This target is a bacterial protein annotated as a methyltransferase type 11 domain-containing protein, and the sequence may cover only one domain of it. Enzymes of this kind generally transfer a methyl group from S-adenosylmethionine to another molecule. The binder is a 68-residue minibinder.

Target sequence: MNNYVCSEYHGPQYRSGETVNGVLHEDLMNLSFDDASIDIVLSSDVLEHVPRPYDAHRQIWRVLKPGGRHIFTVPFHLTEFLDETRAVHDENGELRLMKEPKYHGDPLRPEGALVYTIFSLQMLVEMSKIGFRTNMYHLYKPWYGILGSNAIVFEAIKV

Starting binder: RDVDLKVRSDEESVTITLSVGDDREGTLTLTVEEAAGESFKDRLFAFIEAFAESAGVEIDLAFLRDPR

Structure prediction before any mutation:
């Protein structure tokens, strides 16, 4: 029962749980997995590309078993409290840029993946309100395969 | 020479821990209101500098400049 599943976000026209070109599609804001069904979620530089990142954190909390954990990386301002919101969608679903657009590379989109949020200490407080105990670590050595280099890594445990 | 940095939070406080090996540790605990306040950055850097001096280490702050 403790298998791993890999997924990608393929676009708004797909529903979580579908397979697109042989790869599972999941929107972190609406995961296809049952409540309390997963031991560990891993995500590397994904949540900054999610329009409503705390909806995603709540979905991840929902699908994790008690004591389960989300291990992840995101751009993070340790010296700030408030998250930096760079883009949002308005009530009509229209993209609103709050700052000059910033993109990361994305194999699925030629223009890259838009960065919606650079997180700060606010994220840890909000995650605690959701029901996580979250530790941020600055790793001295690169993690194999997930992190690539010395990086800030988060471990969020569903309590 | 490895300095470890750990940050955690609950609904009321933020705790920042610096450590060198098993024998040196410094902790800064702020309420969420204090962490959200105007003096947070100054308090954070003062804490880092005081720990570095006390522990006799240099702390590389490059990772704080531009998130990836």
């Amino acid at each position: 029962m403790n298998n791993y599943v890999c997924s990608e976000y393929h676009g708004p026209q797909y529903r979580s749980g579908e397979t697109v070109n042989g790869v599972l599609h999941e929107d972190l804001m609406n995961l296809s997995f049952d409540d309390a069904s997963i031991d560990i979620v891993l995500s590397s530089d994904v949540l900054e590309h999610v329009p409503r990142p705390y909806d995603a954190h709540r979905q991840i909390w929902r699908v994790l078993k008690p004591g389960g954990r989300h291990i992840f990386t995101v751009p993070f301002h340790l010296t700030e409290f408030l998250d930096e919101t760079r883009a949002v969608h308005d009530e009509n679903g229209e993209l609103r840029l709050m700052k000059e657009p910033k993109y990361h590379g994305d194999p699925l989109r030629p223009e890259g993946a838009l960065v919606y949020t650079i997180f700060s200490l606010q994220m840890l407080v909000e995650m605690s309100k959701i029901g996580f105990r979250t530790n941020m670590y600055h790793l001295y050595k690169p993690w194999y395969g997930i992190l690539g280099s010395n990086a800030i890594v988060f471990e969020a445990i569903k309590v | 020479r490895d300095v470890d940095l750990k940050v955690r939070s609950d609904e009321e406080s933020v705790t920042i821990t610096l450590s060198v090996g098993d024998d040196r540790e410094g902790t800064l605990t702020l309420t969420v209101e204090e962490a959200a306040g105007e003096s947070f950055k100054d308090r954070l850097f003062a804490f880092i500098e005081a720990f570095a001096e006390s522990a006799g280490v240099e702390i590389d702050l490059a990772f704080l400049r531009d998130p990836r």

The site on the target has three parts: a loop from Pro75 to Phe81, a helix face with Leu121, Leu124, Val125, Ser128 and Lys129, and a strand from Thr134 to His138, with Ile152 close by. It is largely greasy, with charges at Glu80 and Lys129.

In the starting model, the binder's first strand ran along the target's strand, with backbone hydrogen bonds from Leu5 to His138 and from Val7 to Met136. Binder helix 1 put Val32, Ala35 and Ala36 against Phe81. Helix 2 set Phe40, Lys41, Leu44 and Phe45 around Thr79, and Lys41 also formed a salt bridge with Glu80. Near the binder's end, Phe63 met His138, Leu64 met Leu78 and Thr79, and Pro67 sat among Pro75, Phe76, His77 and Ile118.

Nothing here was measured: the structures are models, and each outcome comes from comparing how a structure prediction model rated the interfaces. The starting design was the first running best.

## Round 1: positions 5, 7 and 63

When Leu5 to Met, Val7 to Thr and Phe63 to His were introduced together into the running best, predicted binding declined, so the running best stayed. On strand 1, Met5 kept its backbone bond but swapped Leu78 for His138, while Thr7 kept all of Val7's contacts. In the loop, His63 left His138 for Tyr140. Pro67 also lost Pro75 and Ile118. All three new side chains are less greasy than the old ones, which may suit this surface poorly, but the round can't say which one mattered.

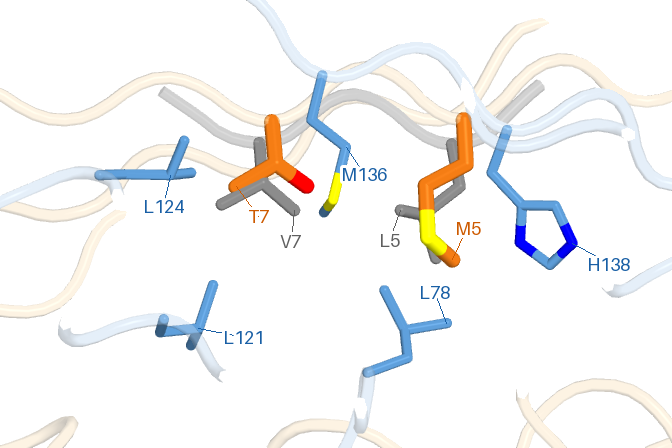
Close-up of Val7 to Thr and Leu5 to Met, with old side chains gray, new ones orange and the target's Leu78, Leu121, Leu124, Met136 and His138 blue. Throughout, dashed lines are the polar contacts of just the one model drawn; the text counts only contacts that most of the models share.

## Round 2: position 2

The predicted effect of Asp2 to Pro on binding was neutral, and the substitution was not carried forward. Asp2 sits in the loop before strand 1, where it had rested against the target's Tyr140. Pro2 made no lasting contact with the target. Since losing that contact changed so little, it was probably a minor one.

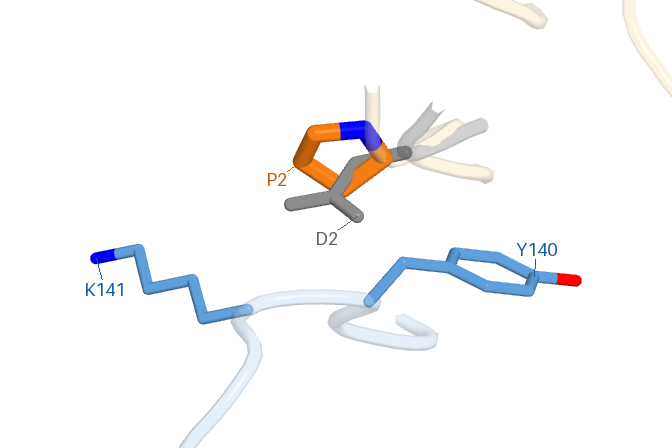
Close-up of Asp2 to Pro, with the target's Tyr140 and Lys141.

## Round 3: positions 2, 35 and 63

Asp2 to Gly, Ala35 to Asp and Phe63 to Tyr in the binder: by prediction, likely a far poorer binder than the running best, which stayed as it was. Before the change, Asp2 met Tyr140, Ala35 on helix 1 met Phe81, and Phe63 met His138. Afterwards the model could not place any of the three against the target with confidence. A charged Asp35 facing greasy Phe81 is a plausible culprit, though the three were never separated here.

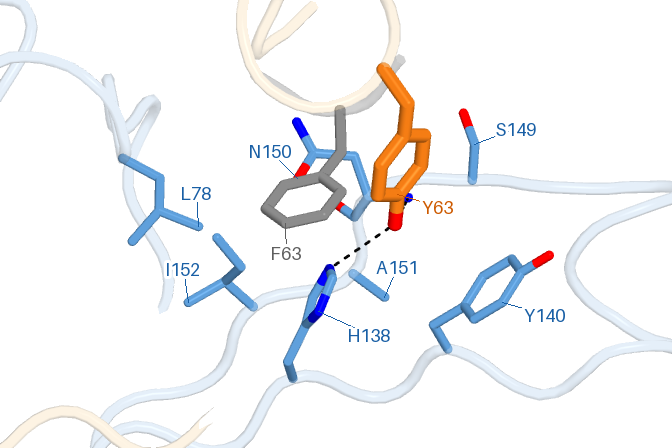
Close-up of Phe63 to Tyr, with the target's Leu78, His138, Tyr140, Ser149, Asn150, Ala151 and Ile152.

## Round 4: position 67

Note on Pro67 to Val: predicted binding stayed put, and Pro67 was retained. This residue lies in the loop near the binder's end. Val67 still touched Pro75, Phe76 and His77 but no longer reached Ile118, and a hydrogen bond from Glu11's backbone to Ser128 disappeared. Val is also compact and greasy, which probably explains why the swap was tolerated.

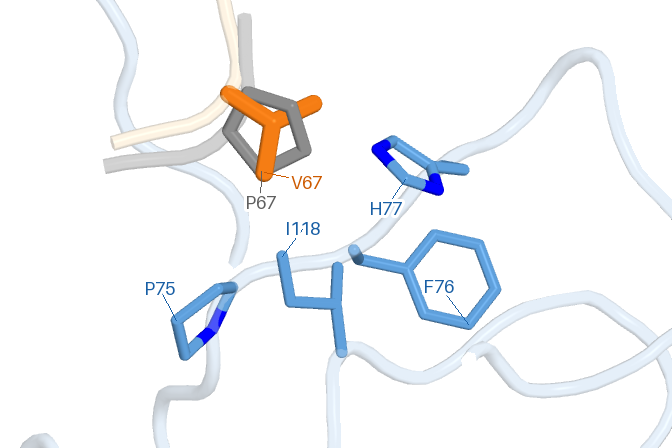
Close-up of Pro67 to Val, with the target's Pro75, Phe76, His77 and Ile118.

## Round 5: positions 2 and 7

Once Asp2 to Val and Val7 to Phe were introduced, the predicted interaction between binder and target persisted about unaltered, so neither was kept. Val2 made only light contact with Tyr140 and Pro142. On strand 1, Phe7 held its backbone bond and its place beside Met136, but traded Leu124 for Phe76 and Leu78. Phe63 picked up Tyr140. One greasy contact seems to have replaced another, with no net gain.

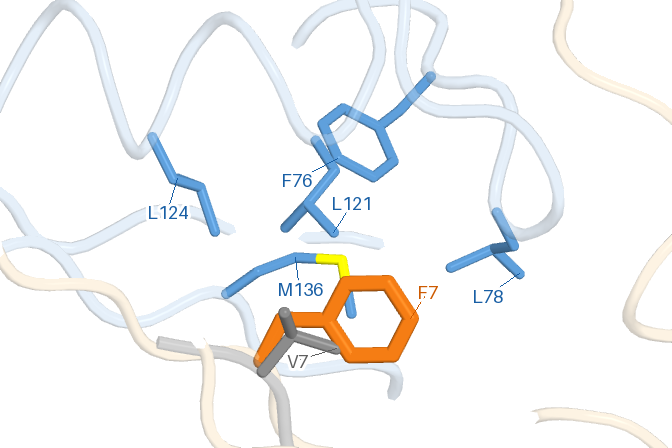
Close-up of Val7 to Phe, with the target's Phe76, Leu78, Leu121, Leu124 and Met136.

## Round 6: positions 64 and 68

When Leu64 to Phe and Arg68 to Gln were introduced into the running best, predicted binding held steady, and the old residues stayed. Phe64, in the loop near the binder's end, met the same Leu78 and Thr79 that Leu64 had. At the last residue, Arg68 had brushed Pro75 and His104, while Gln68 brushed Lys102 and His104. The extra bulk at 64 brought no new partner, which fits the flat result.

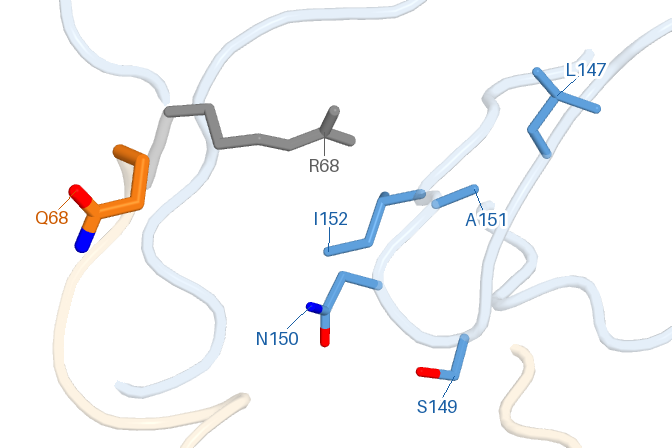
Close-up of Arg68 to Gln, with the target's Leu147, Ser149, Asn150, Ala151 and Ile152.

## Round 7: positions 36 and 63

The predicted effect of Ala36 to Lys plus Phe63 to Trp on binding was positive, and the pair became the new running best. On helix 1, Lys36 stayed against Phe81. In the loop, Trp63 kept His138 and added Leu78 and Ile152. Val3 gained a backbone hydrogen bond with Tyr140, while Asp2 lost its contact there and Val32 lost Val125. Trp's larger aromatic surface probably helped, but Lys36 arrived with it and may share the credit.

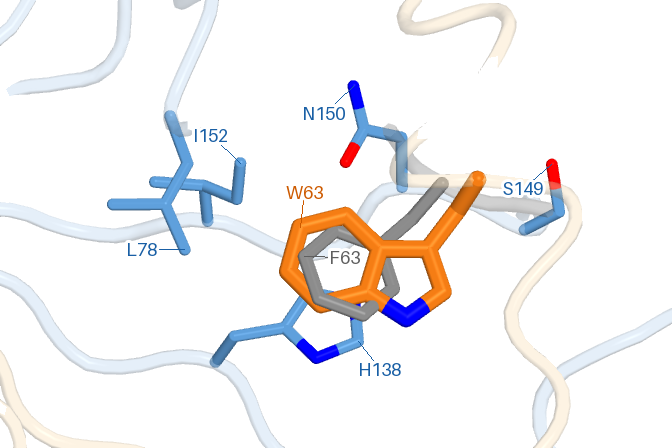
Close-up of Phe63 to Trp, with the target's Leu78, His138, Ser149, Asn150 and Ile152.

## Round 8: position 9

Ser9 to Phe in the binder: likely on par with the running best by prediction, so Ser9 stayed. Ser9, on strand 1, had rested against Leu124 on the target helix. Phe9 covered Leu124, Val125 and Ser128. Elsewhere, Val3 lost its backbone bond with Tyr140, Asp4 lost Leu139 and Glu11 lost Lys129. Those losses may have offset what the larger side chain gained.

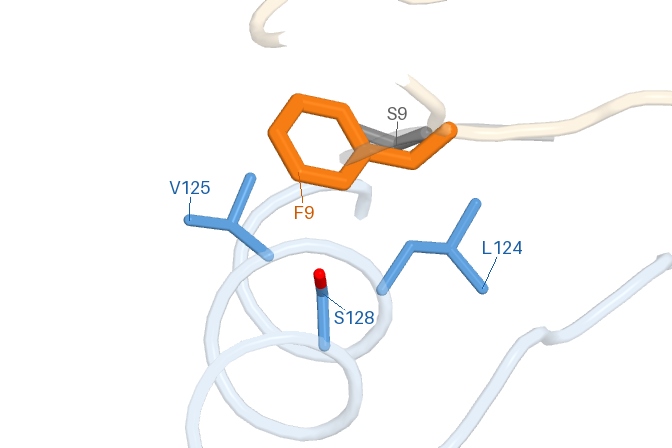
Close-up of Ser9 to Phe, with the target's Leu124, Val125 and Ser128.

## Round 9: positions 2 and 40

Note on Asp2 to Trp with Phe40 to Leu: predicted binding stayed about put, and neither was adopted. In this running best, Asp2 formed a salt bridge with the target's Lys141. Trp2 still touched Lys141 but, being uncharged, gave up that bridge. On helix 2, Leu40 kept Thr79 and Leu121 and added Glu80. Ala35 regained Phe81. With two changes at once, a small gain and a small loss could be hiding each other.

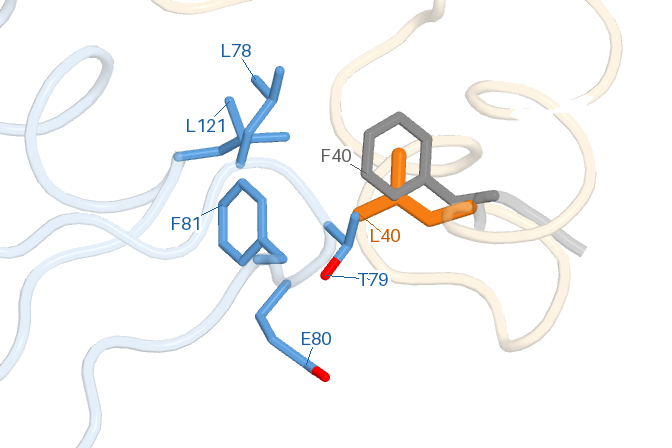
Close-up of Phe40 to Leu, with the target's Leu78, Thr79, Glu80, Phe81 and Leu121.

## Round 10: positions 8 and 68

Once Arg8 to Ser and Arg68 to Asn were introduced, the predicted interaction between binder and target strengthened, and both were carried forward. Yet Arg8, on strand 1, had a hydrogen bond to Asn135, and Ser8 only grazed Thr134 and Asn135. Asn68 made light contact with Pro75, Lys102 and Ile118. Val32 regained Val125 and Phe40 gained Glu80, while Val7 lost Leu78. The contacts at the two changed positions don't explain the improvement.

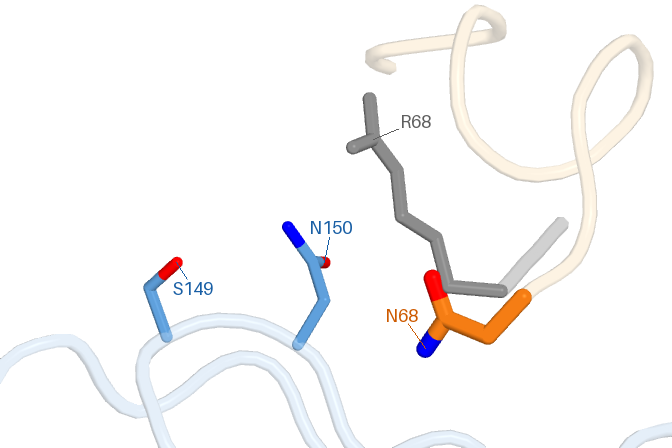
Close-up of Arg68 to Asn, with the target's Ser149 and Asn150.

## Round 11: positions 11 and 32

When Glu11 to Gln and Val32 to Asp were introduced into the running best, predicted binding declined sharply, and both were dropped. In the loop after strand 1, Gln11's side chain gained a hydrogen bond to the backbone of Ser128, but the contact with Lys129 was lost. On helix 1, Val32 had sat against Phe81 and Val125, and Asp32 kept only Val125. A negative charge in that greasy pocket is the likelier problem, although the pair wasn't split.

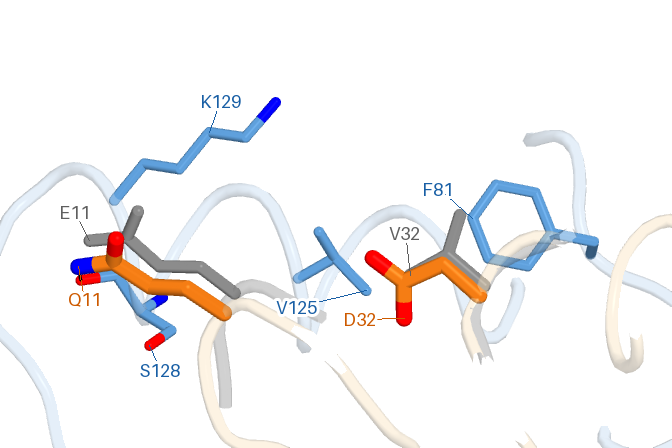
Close-up of Glu11 to Gln and Val32 to Asp, with the target's Phe81, Val125, Ser128 and Lys129.

## Round 12: position 40

The predicted effect of Phe40 to Tyr on binding was positive, and Tyr40 joined the running best. This helix 2 residue kept its contacts with Thr79, Glu80 and Leu121, and its side chain added a hydrogen bond to the backbone of Leu78. Val7 also regained Leu78. As the only substitution in the round, it earns the credit: Tyr probably helped by keeping the aromatic ring and adding a polar group that found a partner.

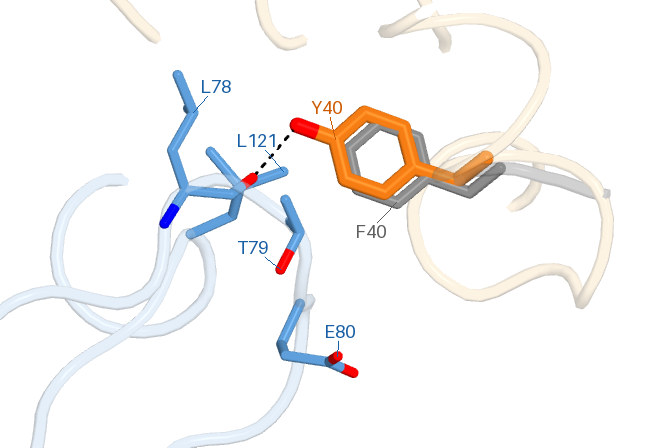
Close-up of Phe40 to Tyr, with the target's Leu78, Thr79, Glu80 and Leu121.

## Round 13: positions 4 and 32

Asp4 to Ser and Val32 to Phe in the binder: by prediction, likely a far poorer binder than the running best, which was left unchanged. On strand 1, Asp4 had only grazed His138 and Leu139, and Ser4 only grazed Tyr140. Phe32 kept Val125 but lost Phe81. Ser9 and Asp10 gained backbone hydrogen bonds to Thr134 and Ser128, while Ser9 lost Leu124 and Glu11 lost both Ser128 and Lys129. Phe may simply be too large for position 32, but Ser4 was present too.

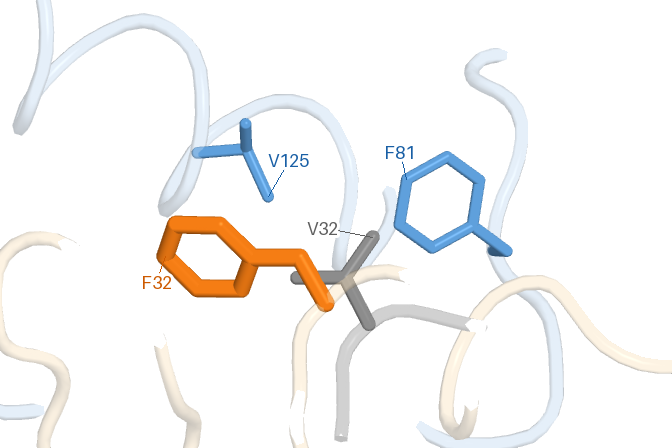
Close-up of Val32 to Phe, with the target's Phe81 and Val125.

## Round 14: position 68

Note on Asn68 to His: predicted binding stayed about put, and Asn68 remained. In the current model, Asn68 made a hydrogen bond to the target's Ser149. His68 lost it and only skimmed Pro75. That bond, out at the binder's last residue, was probably worth little.

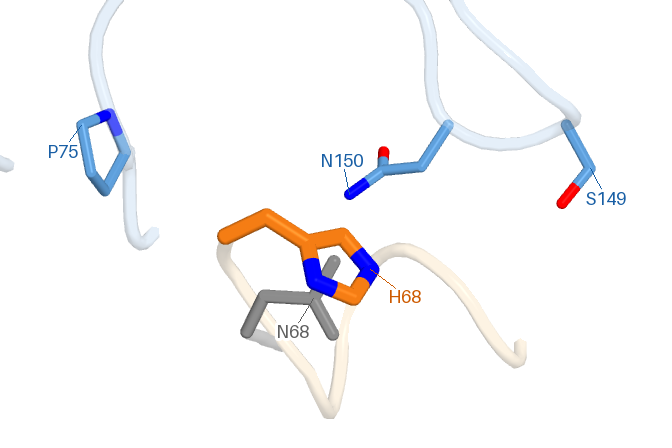
Close-up of Asn68 to His, with the target's Pro75, Ser149 and Asn150.

## Round 15: positions 36 and 44

Once Lys36 to Met and Leu44 to Val were introduced, the predicted interaction between binder and target weakened, so both were rejected. Met36 still lay against Phe81, as Lys36 had. On helix 2, Leu44 had filled space against Leu78 and Thr79, whereas Val44 kept only a faint touch on Thr79. The shorter side chain probably left a gap, though Met36 can't be cleared.

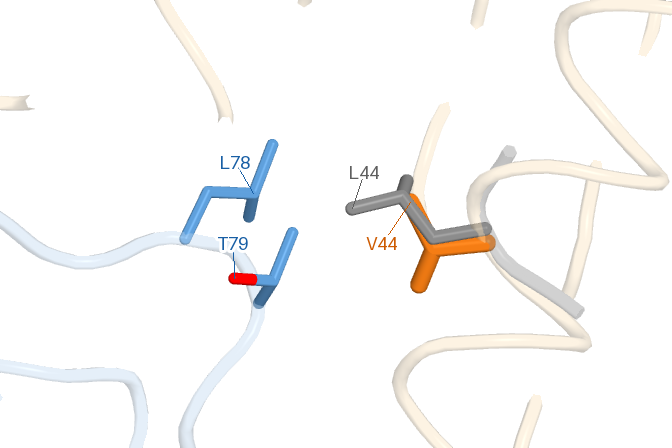
Close-up of Leu44 to Val, with the target's Leu78 and Thr79.

## Round 16: positions 5 and 10

When Leu5 to Phe and Asp10 to Phe were introduced into the running best, predicted binding held about steady, and neither was kept. Phe5 retained Leu78 and the backbone bond with His138, but lost side-chain contact with His138. At the end of strand 1, Asp10 had lightly touched Val125 and Ser128, while Phe10 settled on Arg133. Asp2 gained Tyr140 and Ser9 gained Val125, but Glu11 lost Ser128 and Lys129. Gains and losses appear to have roughly balanced.

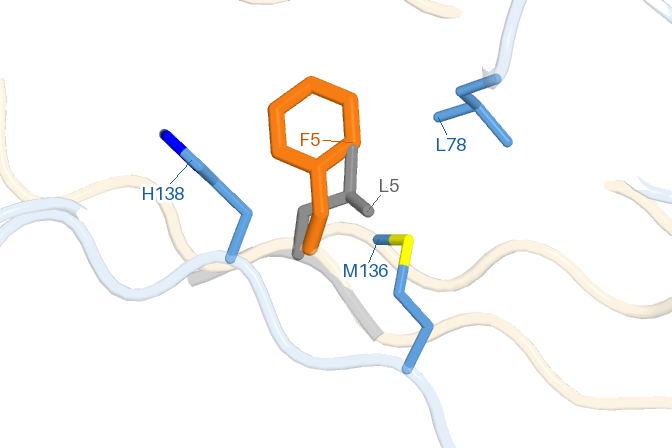
Close-up of Leu5 to Phe, with the target's Leu78, Met136 and His138.

## Round 17: positions 58 and 59

The predicted effect of Glu58 to Ala plus Ile59 to Leu on binding was negative, and the running best stood. Both residues sit in a loop at the edge of the interface, where each had only a slight touch on Tyr140. Ala58 and Leu59 had none. Such thin contacts hardly account for the decline, and the model doesn't show what else was disturbed.

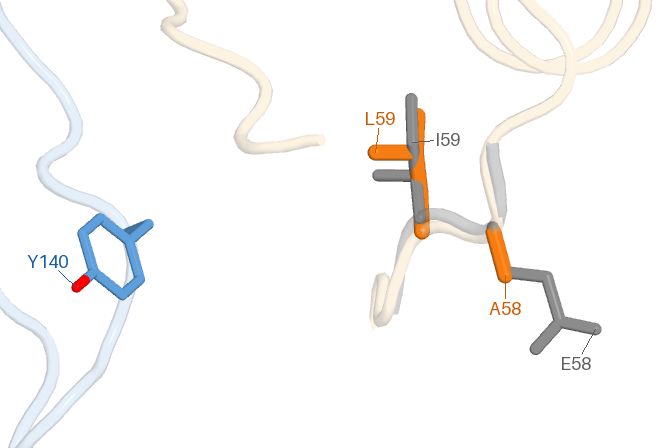
Close-up of Ile59 to Leu and Glu58 to Ala, with the target's Tyr140.

## Round 18: positions 9, 41 and 67

Ser9 to Ala, Lys41 to Glu and Pro67 to Val in the binder: likely a better binder than the running best by prediction, and all three were adopted. On strand 1, Ala9 kept Leu124. On helix 2, Glu41 kept Thr79 but exchanged a salt bridge with Glu80 for a like charge nearby. Val67 touched Pro75, Phe76 and His77, where Pro67 had lately met only His77. That wider greasy contact may have helped, but the three weren't tested apart.

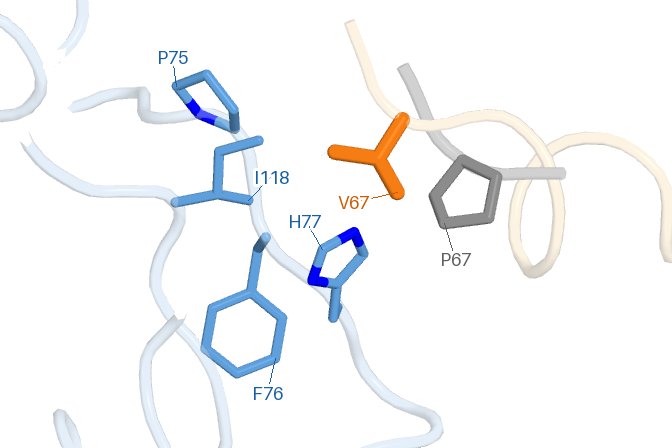
Close-up of Pro67 to Val, with the target's Pro75, Phe76, His77 and Ile118.

## Where the design ended up

The last running best was the overall best, and it is predicted to bind far better than the start. It carries eight substitutions: Arg8 to Ser, Ser9 to Ala, Ala36 to Lys, Phe40 to Tyr, Lys41 to Glu, Phe63 to Trp, Pro67 to Val and Arg68 to Asn.

Final binder: RDVDLKVSADEESVTITLSVGDDREGTLTLTVEEAKGESYEDRLFAFIEAFAESAGVEIDLAWLRDVN

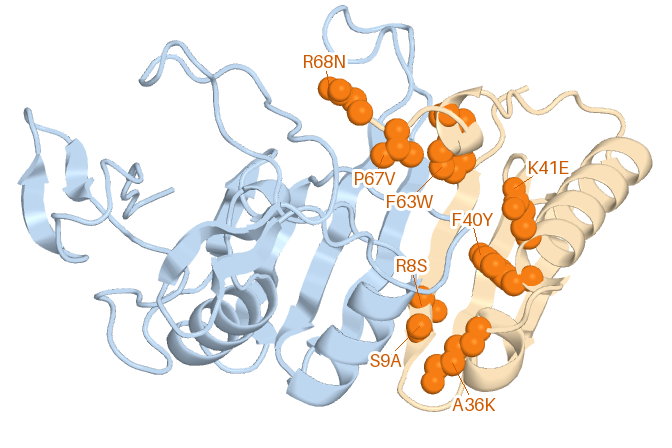
The whole final complex, with the target pale blue, the binder pale orange and the side chains that differ from the start shown as orange spheres.

## What this target wants from a binder

The predictions favor a greasy strand 1 paired with the target's strand. Leu5 and Val7 served well there; Phe at either position was neutral in a pair, while Met5 and Thr7 appeared in a group that declined. Position 9 looked tolerant, with Ser, Ala and Phe all workable.

On helix 1, a small, uncharged side chain looks best facing Phe81. Keep Val32, since rounds with Asp or Phe there fell sharply, and keep Ala35 rather than Asp. Each of those results came with other substitutions, so they are strong hints, not proof.

On helix 2, Tyr40 is the clearest lesson, having improved the prediction alone: an aromatic ring plus a polar group suits the spot beside Leu78 and Thr79. Leu44 seems to need its full length. The salt bridge from Lys41 to Glu80 appears dispensable, at least alongside the other changes of its round.

Near the binder's end, a broad aromatic at 63 is favored, with Trp in the group that improved and His and Tyr in groups that declined. Position 67 accepts Pro or Val. Positions 2 and 68 mostly tolerated change, so they are poor places to look for large gains. Above all, avoid putting charge against Phe81, and be wary of altering Glu58 and Ile59 just because they hardly meet the target.